Mutations in a nanobody designed against an XRE-family DNA-binding regulator

The target was an XRE-family helix-turn-helix DNA-binding transcriptional regulator from Oceanospirillaceae.

Target sequence: MGMSISVSEKIRAIRDSEGMGRKAFADKLGISQRTLESIENKGTDPSSSILKAICKGYPAYTFWLTLDTVNPEIGQISPELKETASEYGKTGTDTE

Starting nanobody (both chains numbered sequentially, without an antibody scheme): EVQLVESGGGLVQAGGSLRLSCVASGITVRDATIAWYRQPPGNERDWVATIIEDLTFYADSVKGRFTVSRDNAKNTLYLQMNSLEPEDTATYYCWDVNNLIWGQGTLVTVSS

A model of the two together, with the target as the first chain:
Amino acid sequence: MGMSISVSEKIRAIRDSEGMGRKAFADKLGISQRTLESIENKGTDPSSSILKAICKGYPAYTFWLTLDTVNPEIGQISPELKETASEYGKTGTDTE
Amino acid sequence: EVQLVESGGGLVQAGGSLRLSCVASGITVRDATIAWYRQPPGNERDWVATIIEDLTFYADSVKGRFTVSRDNAKNTLYLQMNSLEPEDTATYYCWDVNNLIWGQGTLVTVSS
Repeated sequence: MGMSISVSEKIRAIRDSEGMGRKAFADKLGISQRTLESIENKGTDPSSSILKAICKGYPAYTFWLTLDTVNPEIGQISPELKETASEYGKTGTDTE
Repeated sequence: EVQLVESGGGLVQAGGSLRLSCVASGITVRDATIAWYRQPPGNERDWVATIIEDLTFYADSVKGRFTVSRDNAKNTLYLQMNSLEPEDTATYYCWDVNNLIWGQGTLVTVSS
């Protein structure tokens, strides 16, 4: 049984995985920096319009953010999978 | 309009190699999420590999033998297939994940 982190924690993780500060992230997505701060720092649930903005700006995280799943076959990833894949970037399967 | 055209298939003996090409138009390969699938005769399509940004993912059955790469200047994706086995016999397709566009496919036959 998998336990998910909150939507607010996932939003911070996406921003961190993309190497962006809050202002840059909010500006790219067309959302208020103060709203993003409330979501990340206070755990405020994002509105549906905020979730849509994030999914439109970063579509690769849509399944993970909303459904707690990944599917790399169709390019749906998580920050953890992106980190692991980057370390393995040369296909990682040459040995044995 | 978005089009993907595969080529490079053919007949090869087990242990051999082939490189497949997927030439794209209407999209930029650098920015696209593109997958390779294959359909063995009489079977469903199976996922082979996906490239997104600089990340590549492979089905377990092809890891270490197949490599995806791209040439952005030619707007082309490649699938290098080494150490081919008869079980790799299939029609190979590239698929633009975001636009839901399939190529026409290229047949690879691996003889024992």

All structures and effects on binding were computed predictions rather than measurements.

Predicted affinity after Ile52Tyr, in the binder's CDR2, was reduced. Ile52 had rested against target Gly75, and the tyrosine candidate could not be placed reliably. The larger ring may have lacked room in these surroundings, and the starting sequence remained the working design.

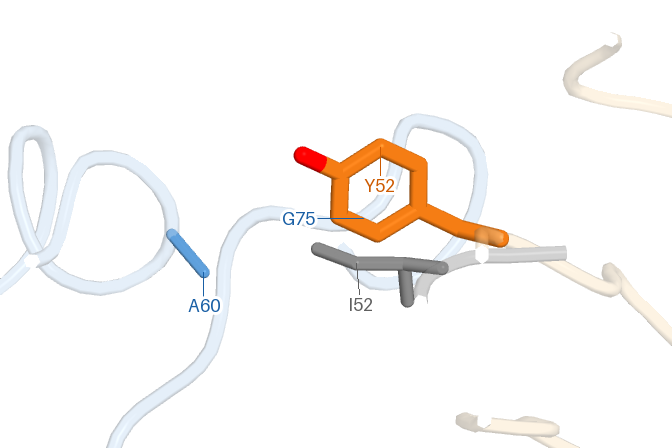
Ile52Tyr near target Ala60 and Gly75, with the old side chain gray, the new one orange and target residues blue. These views use one predicted model apiece and draw its polar contacts as dashes; the discussion ignores those that don't recur across predictions.

With Ile52Glu, modelled affinity fell sharply, and no dependable pose emerged. Glycine offers no side chain to pair with a charge, so a carboxylate beside target Gly75 probably gave up water and nonpolar contact for little return.

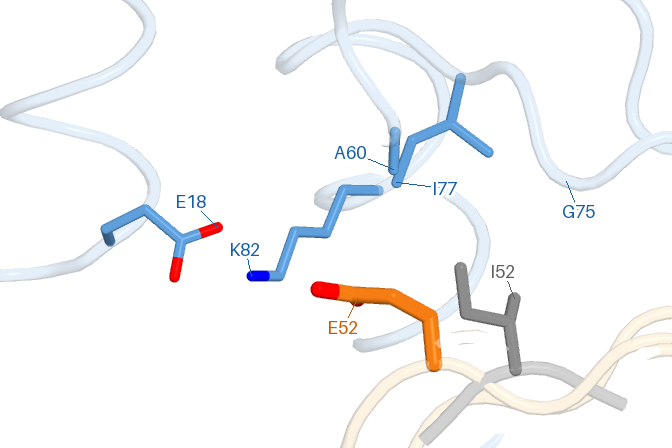
Ile52Glu with target Glu18, Ala60, Gly75, Ile77 and Lys82.

Under Thr33Ser, in CDR1, predicted binding was essentially unaffected. Threonine had only grazed target Ile74 and Gly75, and serine made no lasting contact. The pose shifted, with binder Thr50 hydrogen-bonding to the target's Pro72 backbone and binder Asn98 meeting target Pro59, but this brought no net advantage and Thr33 was kept.

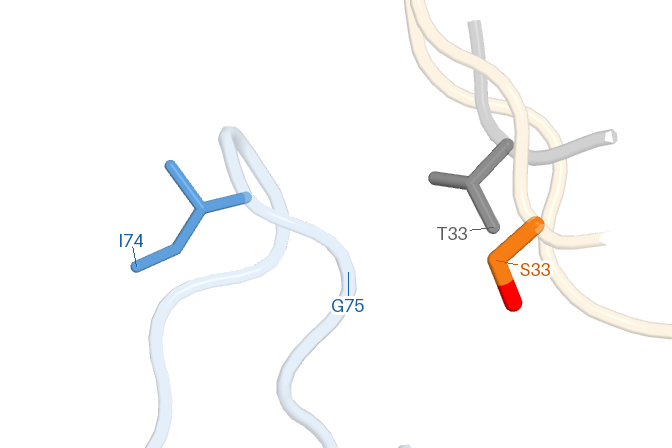
Thr33Ser beside target Ile74 and Gly75.

With Phe57His included, the binder was predicted to underperform the working design badly. This CDR2 phenylalanine had nestled among target Pro72, Ile77, Leu81 and Ala85, whereas the histidine candidate found no convincing pose. A smaller, more polar ring was probably a poor match for that hydrophobic patch.

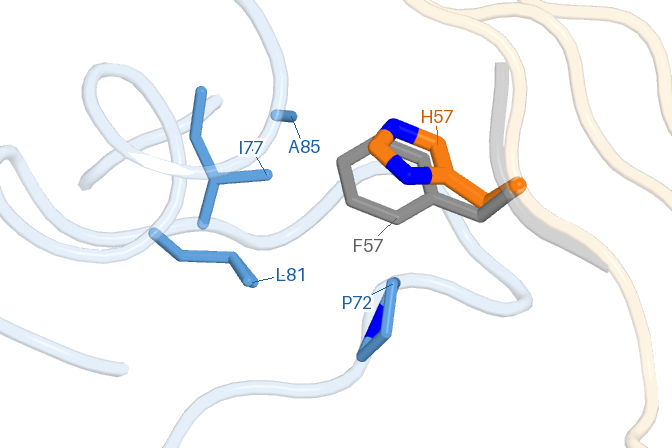
Phe57His, overlaid on the earlier pose, with target Pro72, Ile77, Leu81 and Ala85.

For predicted binding, Val97Glu in CDR3 was very harmful. Val97 had lain against target Ile74, as had binder Trp95. Glutamate left the complex poorly defined, plausibly because it brought charge into a nonpolar contact.

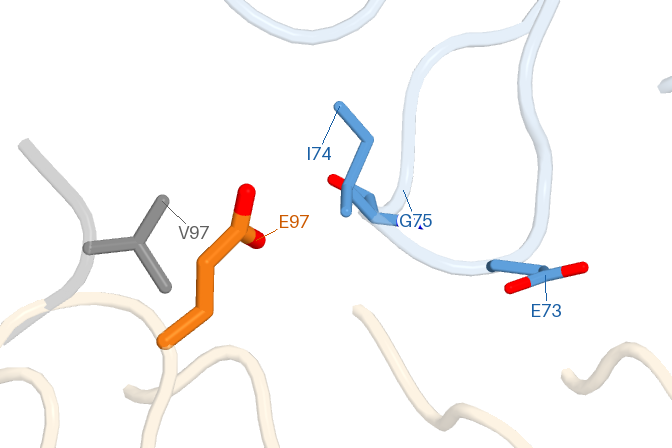
Val97Glu with target Glu73, Ile74 and Gly75.

Computed affinity after Thr56Ile, in CDR2, was improved. Threonine had made no persistent contact, but isoleucine leaned against target Tyr88 and formed a backbone-to-backbone hydrogen bond with target Ser86. That bond needs no particular side chain, so the nonpolar contact may have helped by positioning the loop. Binder Arg30 and Arg70 also gained salt bridges to target Asp94, while binder Leu55 lost touch with target Ser86. This candidate became the working design.

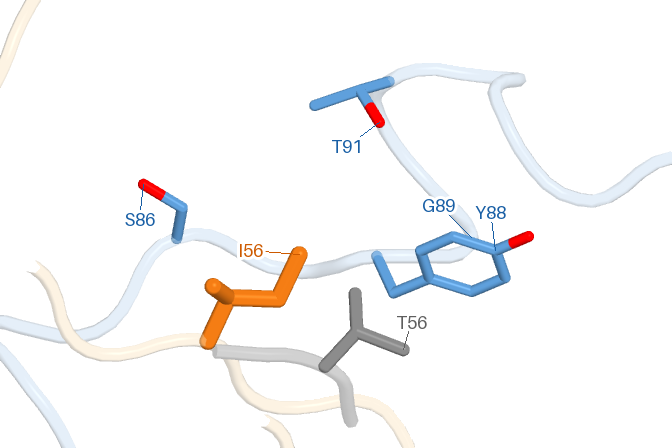
Thr56Ile with target Ser86, Tyr88, Gly89 and Thr91.

When Leu55Ile was introduced in CDR2, expected affinity held steady. Both isomers contacted target Lys82 and Ala85, suggesting that branching mattered little here. Binder Glu53 gained a salt bridge to target Lys82 and binder Thr50 a hydrogen bond to the target's Pro72 backbone, while binder Arg30 lost its bridge to target Asp94. Leu55 was retained.

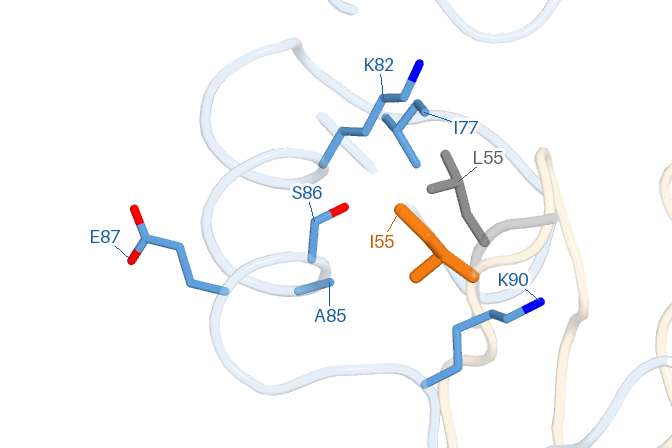
Leu55Ile with target residues including Lys82, Ala85 and Ser86.

Under Phe57Glu + Tyr58Arg, modelled binding was far worse, and the pose became uncertain. Binder Phe57 had covered the hydrophobic patch, while its CDR2 neighbour Tyr58 had merely brushed target Ser86. Replacing the phenylalanine with a charge was the likelier cause, although the two effects were not separated.

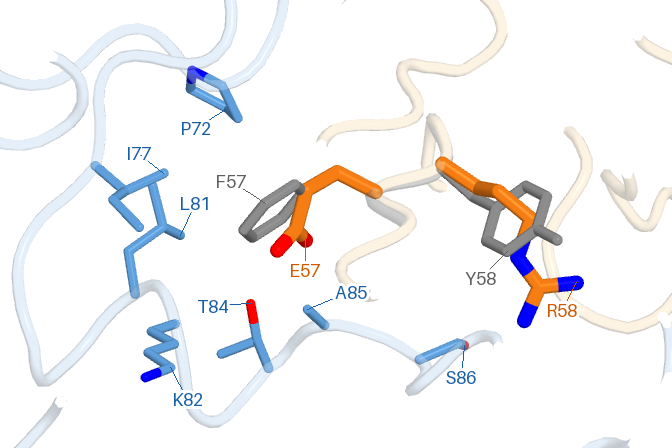
Phe57Glu + Tyr58Arg, overlaid on the earlier pose, with target residues including Pro72, Ile77, Leu81, Ala85 and Ser86.

Carrying Thr50Leu + Val97Ile, the binder was expected to fall far behind the working design. Thr50, in CDR2, had touched target Glu73 and hydrogen-bonded to its backbone, and binder Val97 had contacted target Ile74. The candidate had no reliable pose. Leucine lacks the hydroxyl and both replacements add bulk, so lost bonding, crowding or both could have been responsible.

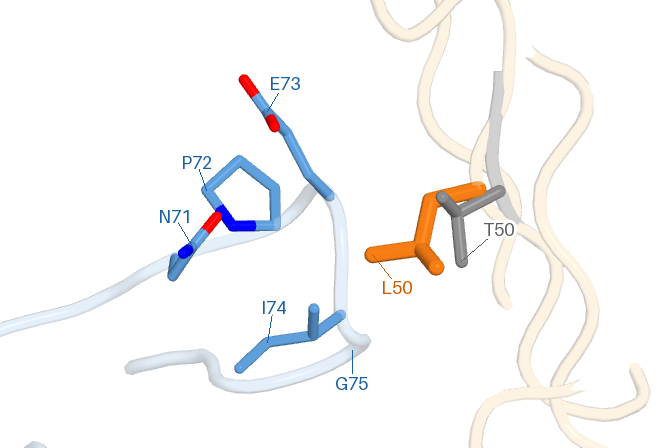
Thr50Leu, overlaid on the earlier pose, with target Asn71 through Gly75.

For computed binding, Thr50His + Ile56His was strongly detrimental, leaving no trustworthy placement. Histidine can form hydrogen bonds, but its ring may not have fitted where threonine met the target's Glu73 backbone. The second histidine replaced the aliphatic contact with target Tyr88, and neither mutation could be blamed alone.

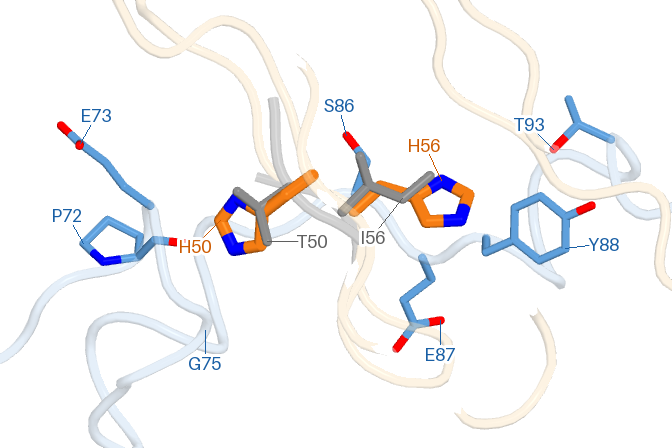
Thr50His + Ile56His, overlaid on the earlier pose, with target residues including Glu73, Ser86 and Tyr88.

Predicted affinity after Arg30Glu + Leu55Ala was improved. In CDR1, Glu30 made no steady contact, and the salt bridges from binder Arg30 and Arg70 to target Asp94 both disappeared. Ala55 only skimmed target Lys82, Ala85 and Ser86. Elsewhere, binder Tyr37 and Thr50 gained hydrogen bonds to the backbone of target Glu73 and Pro72, respectively, and binder Ile52 reached target Ile77. The binder may have settled more closely against this target loop, though neither mutation could be credited individually. Both entered the working design.

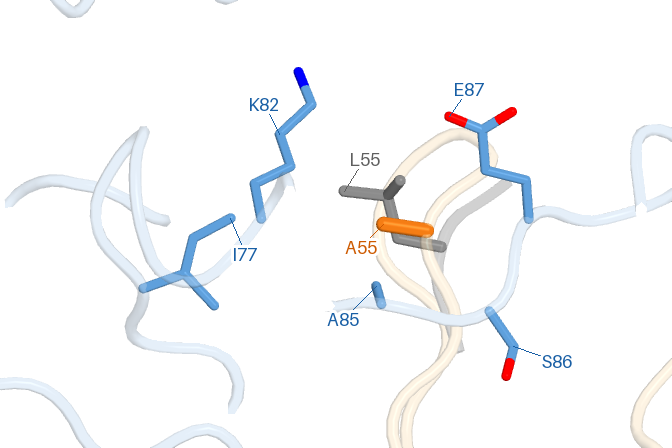
Leu55Ala with target residues including Lys82, Ala85 and Ser86.

Once Ile52Asn + Ile56Met was introduced, modelled affinity dropped steeply and no clear pose remained. Binder Ile52 had lain against target Gly75 and Ile77, and binder Ile56 against target Ser86 and Tyr88. A short amide may have suited the first site poorly, although the more flexible methionine could also have contributed.

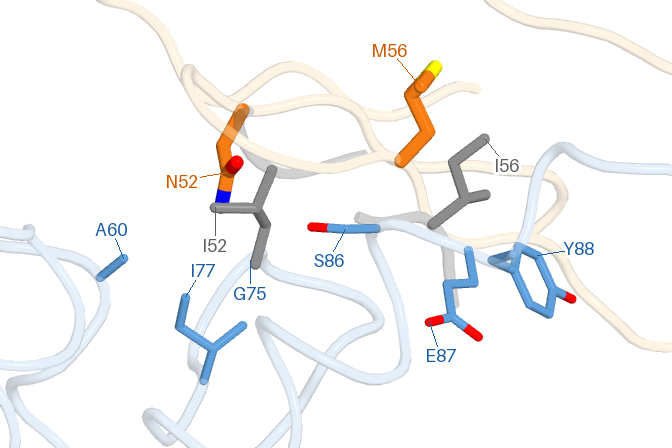
Ile52Asn + Ile56Met with target residues including Gly75, Ile77, Ser86 and Tyr88.

Under Ile52Ser + Tyr58Glu, predicted binding was much worse, with the binder's position again unresolved. Serine offered little surface to cover target Gly75 and Ile77, and glutamate replaced a ring that had lightly touched target Ser86. The result fitted a need for nonpolar bulk at binder position 52 without isolating it.

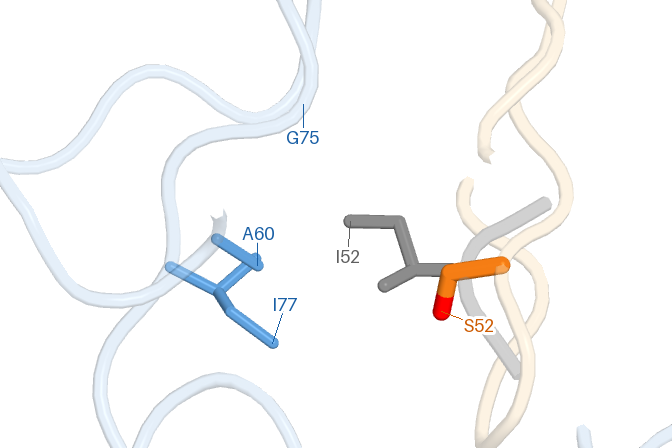
Ile52Ser, overlaid on the earlier pose, with target Ala60, Gly75 and Ile77.

With Tyr58Pro, the binder was predicted to trail the working design. Proline lost the light contact with target Ser86, which seemed too little to explain the decline. Its constrained backbone and missing amide hydrogen may have disturbed the strand carrying binder Phe57.

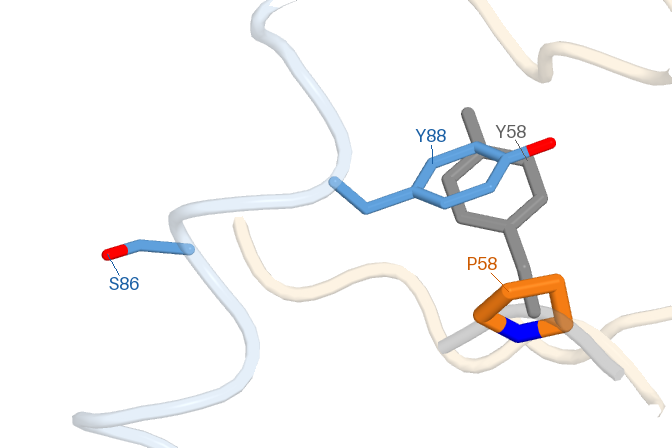
Tyr58Pro near target Ser86 and Tyr88.

For modelled binding, Ile52Tyr, now made alongside Glu30, Ala55 and Ile56, was beneficial. Isoleucine had contacted target Gly75 and Ile77. Tyrosine reached target Ala60, Tyr61, Ile77 and Lys82 and hydrogen-bonded to target Glu18, while binder Ala55 closed against target Lys82. The same mutation had been unfavourable in the starting sequence, so its value depended on the intervening changes. Shortening Leu55 may have made room for the ring, but this was not tested separately. Tyr52 joined the working design.

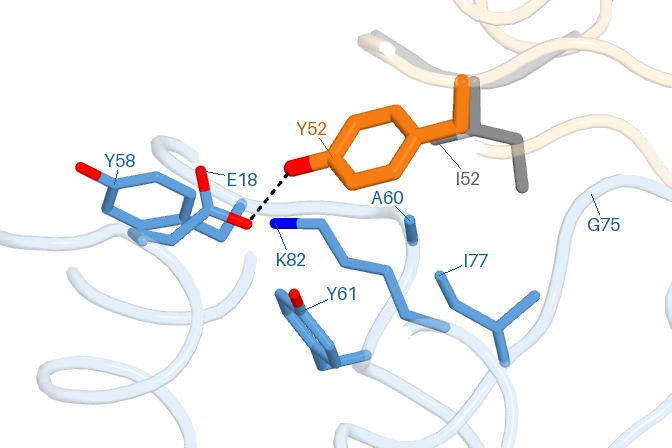
Ile52Tyr with target residues including Glu18, Ala60, Tyr61, Ile77 and Lys82.

Computed affinity after Ile56Val was about unchanged. In the Tyr52 design, Ile56 had only grazed target Ala85, whereas valine restored the backbone hydrogen bond with target Ser86 and the contact with target Tyr88. These differences did not explain the even outcome, and Ile56 was kept.

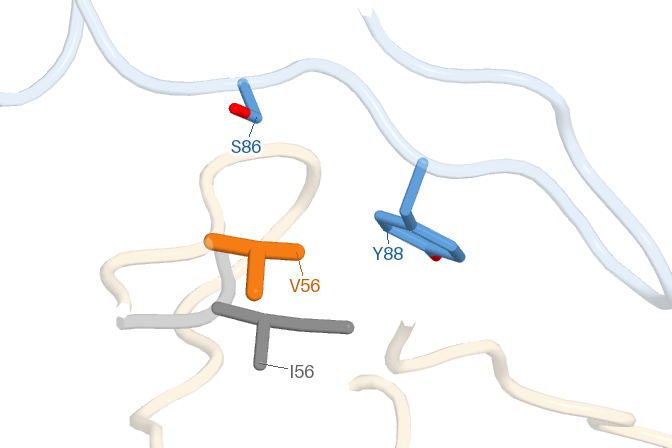
Ile56Val with target Ser86 and Tyr88.

The best design carried Arg30Glu + Ile52Tyr + Leu55Ala + Thr56Ile. It was predicted to bind far better than the starting nanobody, with a confidently modelled interface.

Final sequence: EVQLVESGGGLVQAGGSLRLSCVASGITVEDATIAWYRQPPGNERDWVATIYEDAIFYADSVKGRFTVSRDNAKNTLYLQMNSLEPEDTATYYCWDVNNLIWGQGTLVTVSS

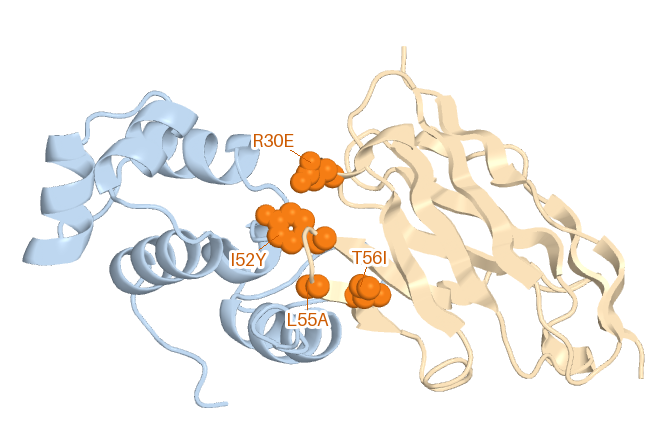
The final complex, with the target pale blue, the binder pale orange and side chains differing from the start shown as orange spheres.

Overall, the predictions favoured a hydrophobic core bordered by hydrogen bonds. Binder Phe57 covered target Pro72, Ile77, Leu81 and Ala85, while binder Trp95 and Val97 met target Ile74. Binder Tyr37 and the small Thr50 bonded to the backbone of the target's Pro72–Glu73 segment, with framework Trp47 alongside. At binder position 52, tyrosine combined nonpolar contact with a hydrogen bond to target Glu18, but was favoured only with Glu30, Ala55 and Ile56 present. Position 56 suited isoleucine or valine, and position 55 could be small. Binder Glu53 paired with target Lys82 despite lying near the like-charged target Glu18, whereas salt bridges to target Asp94 were dispensable.

The predictions argued against glutamate at binder positions 52 and 97, histidine at 57 and proline at 58. On the weaker evidence of paired mutations, they also disfavoured charge at 57, small polar residues at 52 and bulkier replacements for Thr50.